Recognizing an oily patch with a polar rim: a nanobody against a DUF2007 domain-containing protein

A protein surface that is greasy in the middle and polar at its edges sets two demands at once. A binder must cover the greasy part with side chains of fitting shape, and it must also satisfy the charged and hydrogen-bonding groups around it, which lose water when the surfaces meet. The target here, a DUF2007 domain-containing protein from a Flavobacteriales bacterium, has such a site. V6, I8 and L9 on a strand, L43 and F44 in a loop, and V56, I60 and I63 on a helix supply the oily surface. S11, E12, K16, R53, Q64 and N67 supply the polar groups.

Target sequence: MNNNWVNILSSEDLFKIEIVTQMLKNNKIDAVIINQKDSSYNLFGSSMLYVRREHVEKSIELIQKHNE

The binder is a nanobody, a single antibody domain that makes contact mainly through three loops, CDR1 to CDR3. Residues of both proteins are numbered sequentially along the chains shown.

Starting nanobody sequence: QVQLVESGGGLVQAGGSLRLSCAASGSTSLITAMGWYRQAPGKERELVAAIELLIGETYYADSVKGRFTISRDNAKNTVYLQMNSLKPEDTAVYYCAADVAGAPENYWGQGTQVTVSS

The predicted pose of the binder on its target:
């Protein structure tokens, strides 16, 4: 993933990541899920959510509000 | 920038409990995970517990499962490590770490000593 994309969330539960990804897309944020199987990067799981660098702060804010 | 300050370390007898705190300050809105590492003399630093701050998932090293609990306060600027049933092998300097979205490196605290006597 190039420098234009930032990992902001990881989980073992792909379903949870897909729900968050769809919420971000509904808010016009480009979001991509990458399955990373390297165990040294999978502390919180292998499903990794990336957003564009310019959207990182808004994405974090939206995810926090969604999970309150 | 982010500053991390640990507190709560000390001397305790085996079987006892301690609670560590790590307070984050500065530009904290982009912190996505926080955790605790420890390093005993002559050993490599090891991850003990971590919490993902956006959805609340946790990680524990096998050596501490069932005895240690990571949590956070509702303001989400402070994480805690509750350490129960302490053993002499838990003796180490405990470091708080924070992962900041888009940053190339973690942020680290100065460490707090935990000493468990038999």
């Amino acid at each position: 993933m190039n420098n234009n994309w930032v990992n902001i969330l990881s989980s073992e539960d792909l379903f949870k990541i897909e729900i968050v990804t769809q919420m971000l897309k509904n808010n016009k944020i480009d979001a991509v899920i990458i399955n990373q199987k390297d165990s040294s990067y999978n502390l919180f799981g292998s499903s990794m959510l990336y957003v564009r660098r310019e959207h990182v702060e808004k994405s974090i804010e939206l995810i926090q509000k969604h999970n309150e | 920038q982010v500053q991390l300050v640990e507190s709560g370390g000390g001397l305790v007898q085996a079987g006892g409990s301690l609670r560590l705190s790590c307070a984050a300050s500065g530009s904290t809105s982009l912190i996505t995970a926080m955790g605790w590492y420890r390093q005993a003399p002559g050993k490599e630093r090891e991850l003990v517990a971590a919490i993902e701050l956006l959805i609340g998932e946790t990680y524990y090293a096998d050596s501490v499962k069932g005895r240690f609990t990571i949590s956070r306060d509702n303001a989400k600027n402070t994480v805690y490590l509750q350490m129960n049933s302490l053993k002499p092998e838990d003796t180490a300097v405990y470091y708080c770490a924070a992962d900041v979205a888009g940053a190339p490196e973690n942020y680290w605290g100065q460490g707090t000593q935990v000493t468990v006597s038999s």

In the starting model, the binder's L54 in CDR2 lay against the target's I60, I63 and Q64, while E57, also in CDR2, formed a salt bridge with K16 and a hydrogen bond with S11. Around them, L30 met E57 of the target, A50 and E52 met F44, E52 and I55 met L9, and L47 and Y59 met L43. The structures and binding effects described here are all computed predictions, not measurements. Each trial is compared with the reference, the best design up to that point.

Trial 1 combined I51V in CDR2 with A101E in CDR3. Predicted affinity was much lower, and the reference stayed as it was. I51 had only grazed the target's F44, and A101 had lightly touched V6, I8, V56 and I60. The edited complex gave no reliable placement from which to read new contacts. A charged glutamate probably suits those oily neighbors poorly, but the two edits were not separated.

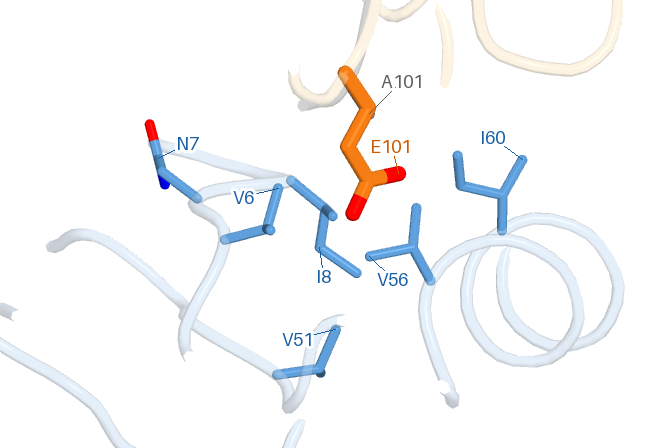
A101E laid onto the earlier design's pose, near target residues V6, I8, V56 and I60, with the old side chain gray, the new one orange and the target's residues blue. These views use one predicted model apiece and draw its polar contacts as dashes; some don't hold up in repeat predictions, and the text doesn't count them.

Trial 2 was L54F, at the CDR2 leucine resting on the target's I60, I63 and Q64. The result was a much lower predicted affinity, so L54 remained. Phenylalanine is also oily, but it is a flat, rigid ring where leucine is compact and branched. The likely inference is a poor fit of shape, though the model offered no dependable pose to confirm it.

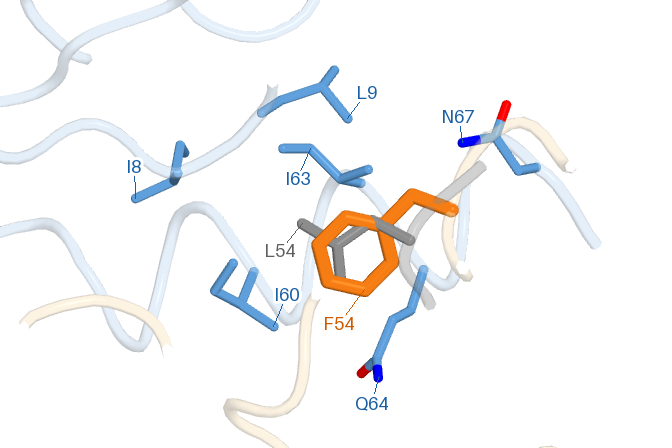
L54F beside target residues L9, I60, I63 and Q64.

Trial 3 was Y59L, near the end of CDR2. Predicted affinity was lower, and the tyrosine was retained. Y59 had packed against the target's L43; L59 made only light contact with E12 and F44. Elsewhere, the binder's E57 lost its salt bridge with K16. The smaller leucine appears to have given up packing without recovering it nearby, and the lost ion pair may have added to the cost.

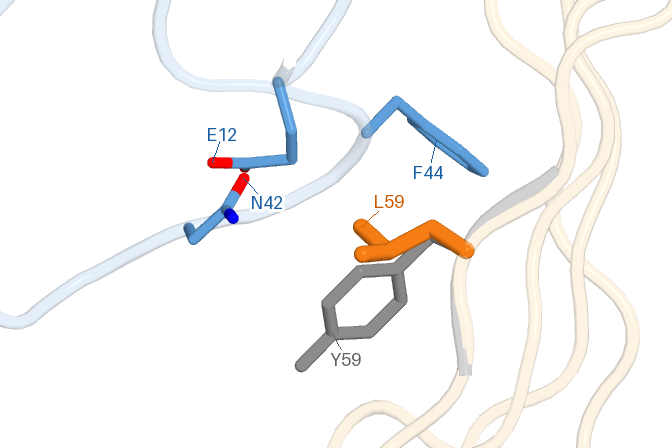
Y59L near target residues E12 and F44, with the old binder laid onto the new pose.

Trial 4 paired L54M in CDR2 with G102R in CDR3. This variant, too, had lower predicted affinity and was not carried forward. L54 had its packing on I60, I63 and Q64, whereas G102 merely brushed the target's V6 and R53. No trustworthy new pose emerged. Arginine would bring a second positive charge close to R53, a plausible source of repulsion, but the pair of edits leaves the cause open.

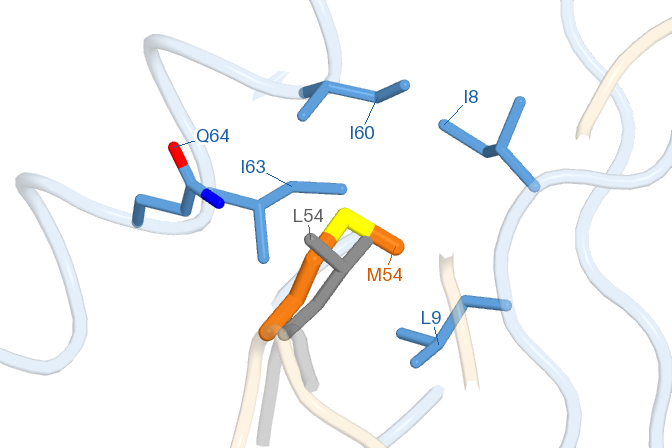
L54M beside target residues L9, I60, I63 and Q64.

Trial 5 was E57K, a reversal of charge in CDR2. Predicted affinity fell far below that of the reference, which kept its glutamate. E57 had paired with the target's K16 while also hydrogen-bonding to S11 and packing on it. A lysine there would probably repel K16 instead of attracting it. The modelled complex had no well-defined arrangement, so any replacement contacts remain unknown.

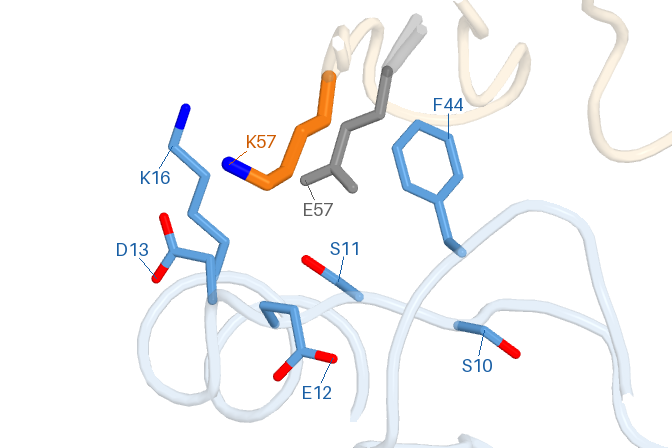
E57K near target residues S11, E12, K16 and F44.

Trial 6 was G102I, which put a large oily side chain where CDR3 had none. Predicted affinity was lower, and G102 stayed. The glycine had touched V6 and R53 of the target only lightly. Isoleucine might have been expected to enjoy V6, but its bulk may have been hard to accommodate; the pose was too uncertain to show where it went.

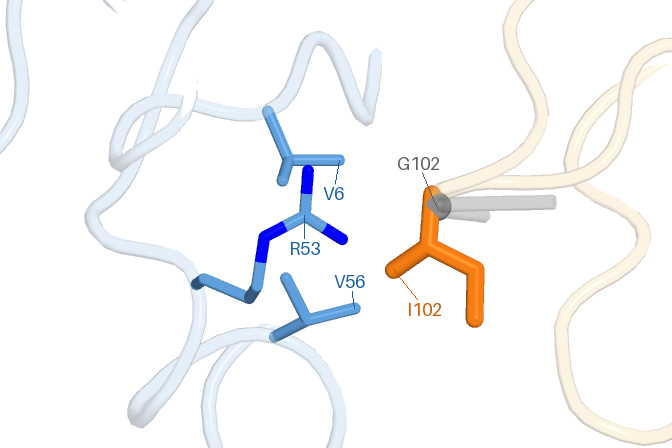
G102I near target residues V6, R53 and V56.

Trial 7 was E57Y, which exchanged the CDR2 acid for a large aromatic residue. Again the prediction was a much lower affinity, and E57 was kept. Tyrosine can form hydrogen bonds, but it carries no negative charge to pair with the target's K16. That missing charge is the likeliest reason, although no firm pose was available to show what became of the contact with S11.

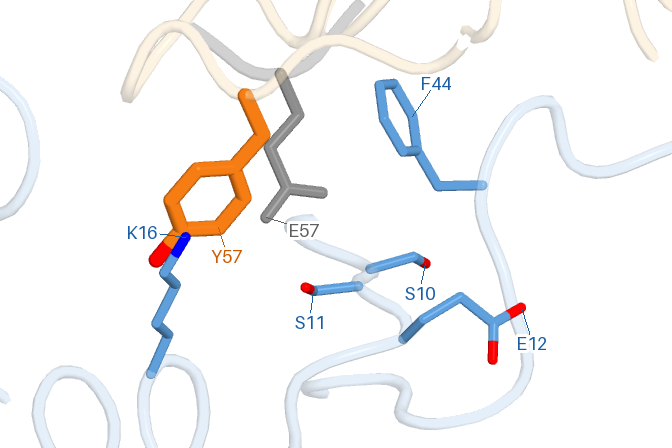
E57Y near target residues S11, E12, K16 and F44.

Trial 8 was D99K, in CDR3. Predicted affinity was higher, and K99 was carried forward into the new reference. D99 had made no lasting contact with the target, whereas K99 formed a hydrogen bond with N7. The longer side chain seems to have given this part of the loop a polar partner it had lacked.

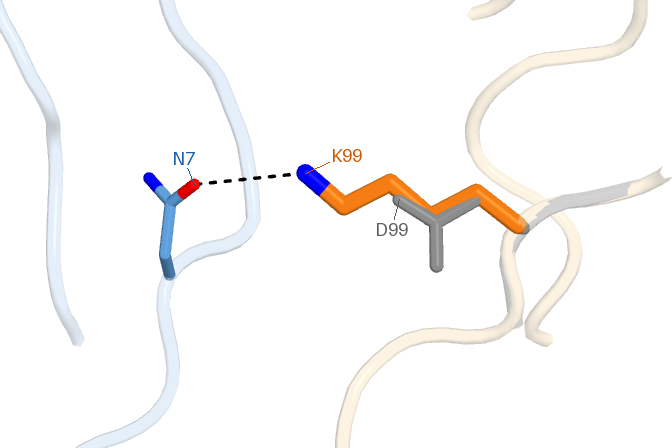
D99K near target residue N7.

Trial 9 joined A33S in CDR1 to G102T in CDR3, on the design carrying K99. The outcome was another higher predicted affinity, and both edits entered the reference. A33 had packed on the target's F44, while S33 only grazed L43. In CDR3, the light touches of G102 on V6 and R53 gave way to T102 packing on V56. The binder's E57 also gained packing on F44 and a hydrogen bond to the backbone of E12, and A50 gained contact with L43, which L47 and Y59 both lost. The new contact with V56 may have helped, but the gain belongs to the pair, since neither edit was tried alone.

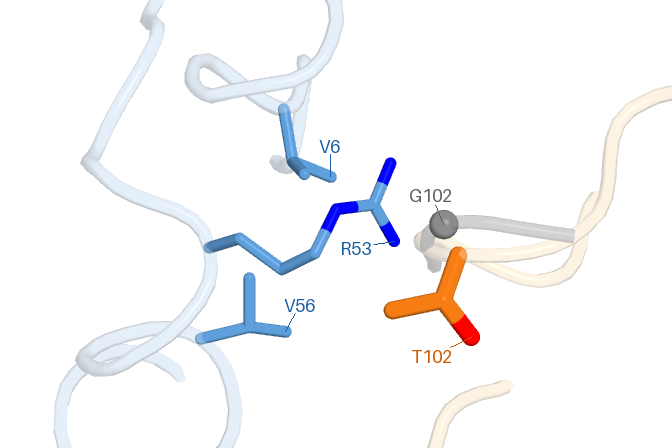
G102T near target residues V6, R53 and V56.

Trial 10 was L54M, this time as a single edit. Predicted affinity was about the same, and the leucine was kept. In the current reference, L54 packed on L9, I60, I63 and Q64 of the target, and its backbone hydrogen-bonded to N67. M54 held on to L9, I60 and I63 but lost the other two contacts, while the backbone of the binder's P104 gained a hydrogen bond to Y41. Methionine is oily and flexible, which probably let it preserve most of the packing.

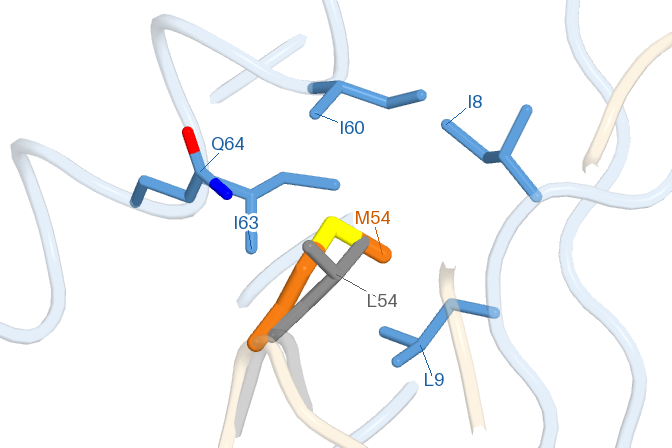
L54M beside target residues L9, I60, I63 and Q64.

Trial 11 combined S29D in CDR1 with L54W in CDR2. Predicted affinity was much lower, and neither edit was kept. S29 had lightly touched the target's I60; D29 had no lasting contact. W54 still packed on L9, I60 and Q64, but it lost I63 and the backbone hydrogen bond to N67, and the salt bridge between the binder's E57 and K16 disappeared as well. The bulky tryptophan may have disturbed the fit, but the effects of the two edits cannot be separated.

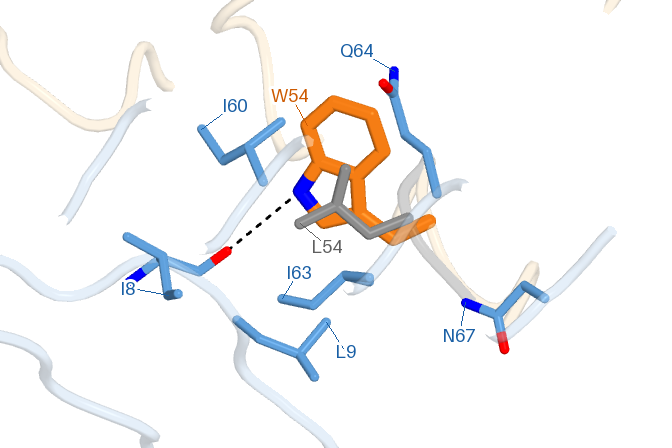
L54W beside target residues L9, I60, I63, Q64 and N67.

Trial 12 was E57S, a small, neutral replacement for the CDR2 acid. It lowered the predicted affinity, and the glutamate remained. S57 preserved the hydrogen bond to S11 and the packing on F44. Gone were the salt bridge with K16, the hydrogen bond to the backbone of E12 and the packing on S11. Serine is polar but uncharged, so the missing ion pair is a reasonable explanation.

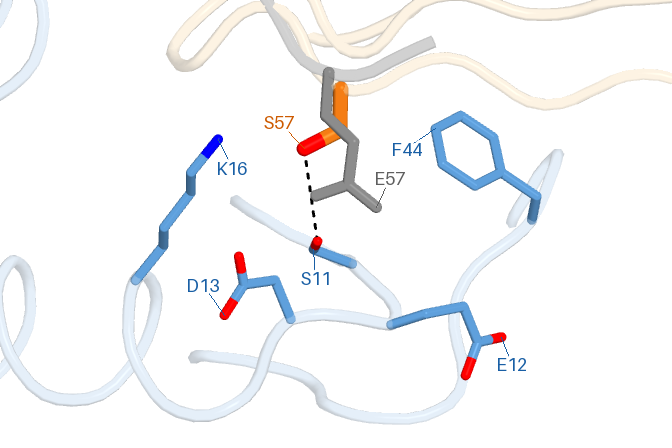
E57S near target residues S11, E12, K16 and F44.

Trial 13 was T102V, which replaced a hydroxyl group in CDR3 with a methyl group. Predicted affinity was essentially unchanged, and T102 was retained. Both side chains packed on the target's V56. They are close in size, and this suggests that the hydroxyl contributed little.

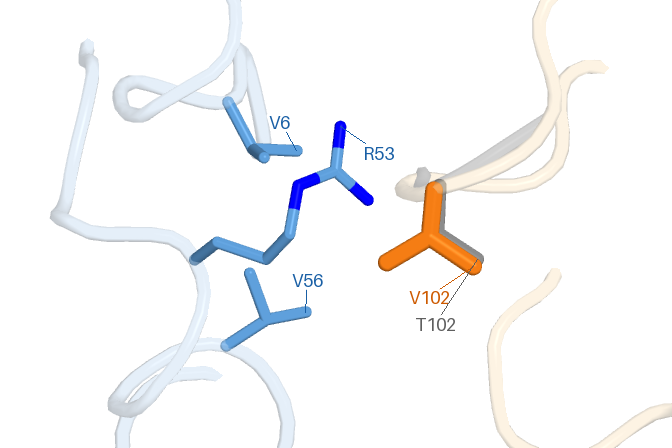
T102V near target residues V6, R53 and V56.

Trial 14 was L54I, a swap between two oily residues of equal size but different branching. Predicted affinity was much lower, and L54 stayed. I54 kept I60 and I63 of the target but lost L9, Q64 and the backbone hydrogen bond to N67. Further away, E57 lost its hydrogen bond to the backbone of E12, K99 its packing on Y41, and N106 its hydrogen bond to the backbone of Y41. Branching closer to the backbone probably changed the side chain's reach, so that equal oiliness did not mean equal fit.

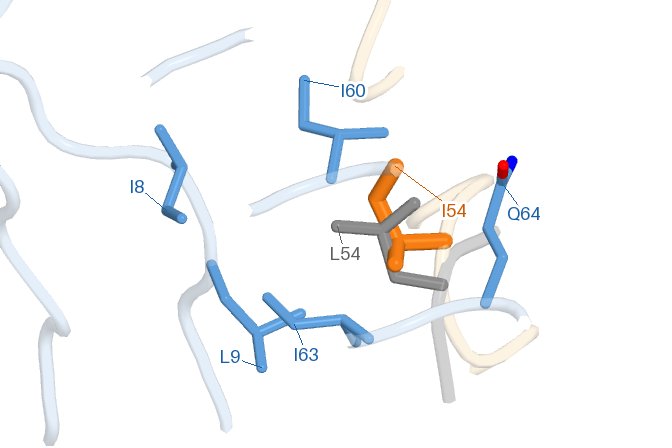
L54I beside target residues L9, I60, I63 and Q64.

Trial 15 was Y59V, at the end of CDR2. Predicted affinity was higher, and V59 joined the reference. Both the tyrosine and the valine packed on the target's F44. Around them, L30 gained I60, S33 gained F44 and L47 gained L43, while A50 lost L43 and E57 lost its packing on S11 and its hydrogen bond to the backbone of E12. The compact valine may have let neighboring residues settle closer, a gain that seemingly outweighed those losses.

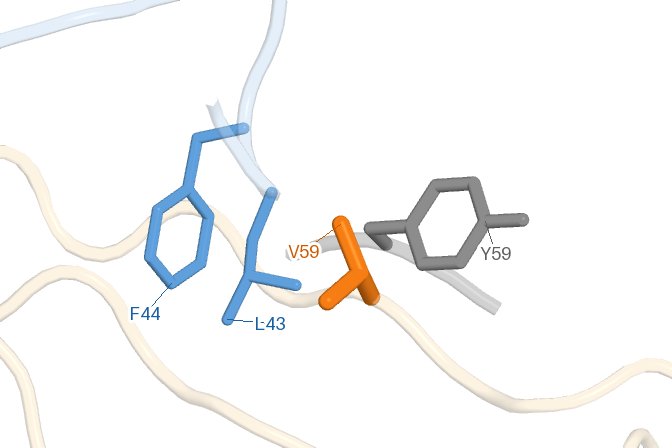
Y59V near target residues L43 and F44.

Trial 16 was A101T, in CDR3. Predicted affinity was much lower, and A101 was kept. The alanine had lightly touched V6, N7, I8, V56 and I60. T101 formed a hydrogen bond to the backbone of N7, but the binder's L30 lost its packing on I60. Threonine's extra bulk and polarity may suit this oily surrounding poorly, though the contacts alone do not account for so large a drop.

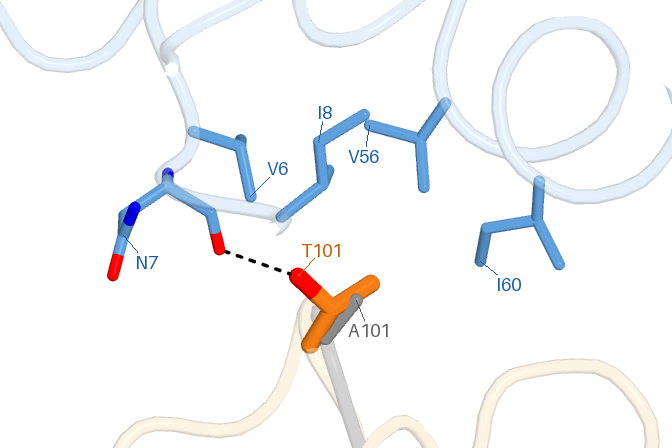
A101T near target residues V6, N7, I8, V56 and I60.

The best design was therefore the one reached in trial 15, with A33S, Y59V, D99K and G102T together. Its predicted affinity was much higher than that of the starting nanobody.

Final nanobody sequence: QVQLVESGGGLVQAGGSLRLSCAASGSTSLITSMGWYRQAPGKERELVAAIELLIGETVYADSVKGRFTISRDNAKNTVYLQMNSLKPEDTAVYYCAAKVATAPENYWGQGTQVTVSS

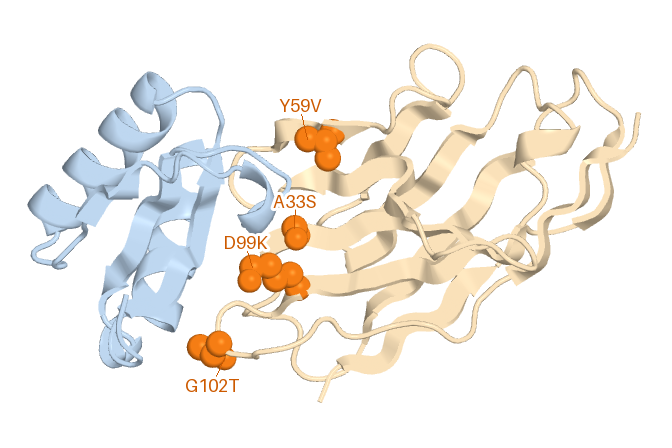
The whole final complex, with the target pale blue, the binder pale orange and the side chains that differ from the start shown as orange spheres.

What this target wants, according to the predictions, is a snug oily contact with an acid beside it. At position 54, they favor leucine, with methionine a near equal; isoleucine and phenylalanine both did much worse, and tryptophan failed only in company with S29D. At position 57, they favor keeping glutamate opposite the target's K16, since lysine, tyrosine and serine all lowered predicted affinity. Serine kept the hydrogen bond to S11 and still fell short, so hydrogen bonding alone did not replace the charge.

Position 59 favors valine against F44. Leucine did worse than tyrosine there, but in an earlier design, so being oily is not enough and the surroundings may matter. At position 102, threonine and valine served equally well against V56. Isoleucine was unfavorable in the earlier design, as was arginine alongside L54M, which advises against bulk there, with some doubt. Position 101 favors small alanine: threonine was much worse alone, and glutamate was much worse together with I51V.

Lysine is favored over aspartate at position 99, although its hydrogen bond to N7 is not among the main contacts of the final model, so the reason for its benefit remains uncertain. Serine at position 33 came only with G102T, and its own value is unknown. L30, T32, L47, A50, E52 and I55 complete the modelled interface, mostly against I60, L43, F44 and L9; none was varied, so their contacts are a reason for care, not proof of need. Above all, the predictions favor judging a side chain by its shape and charge together, and avoiding edits that cost the ion pair with K16 or crowd the oily patch.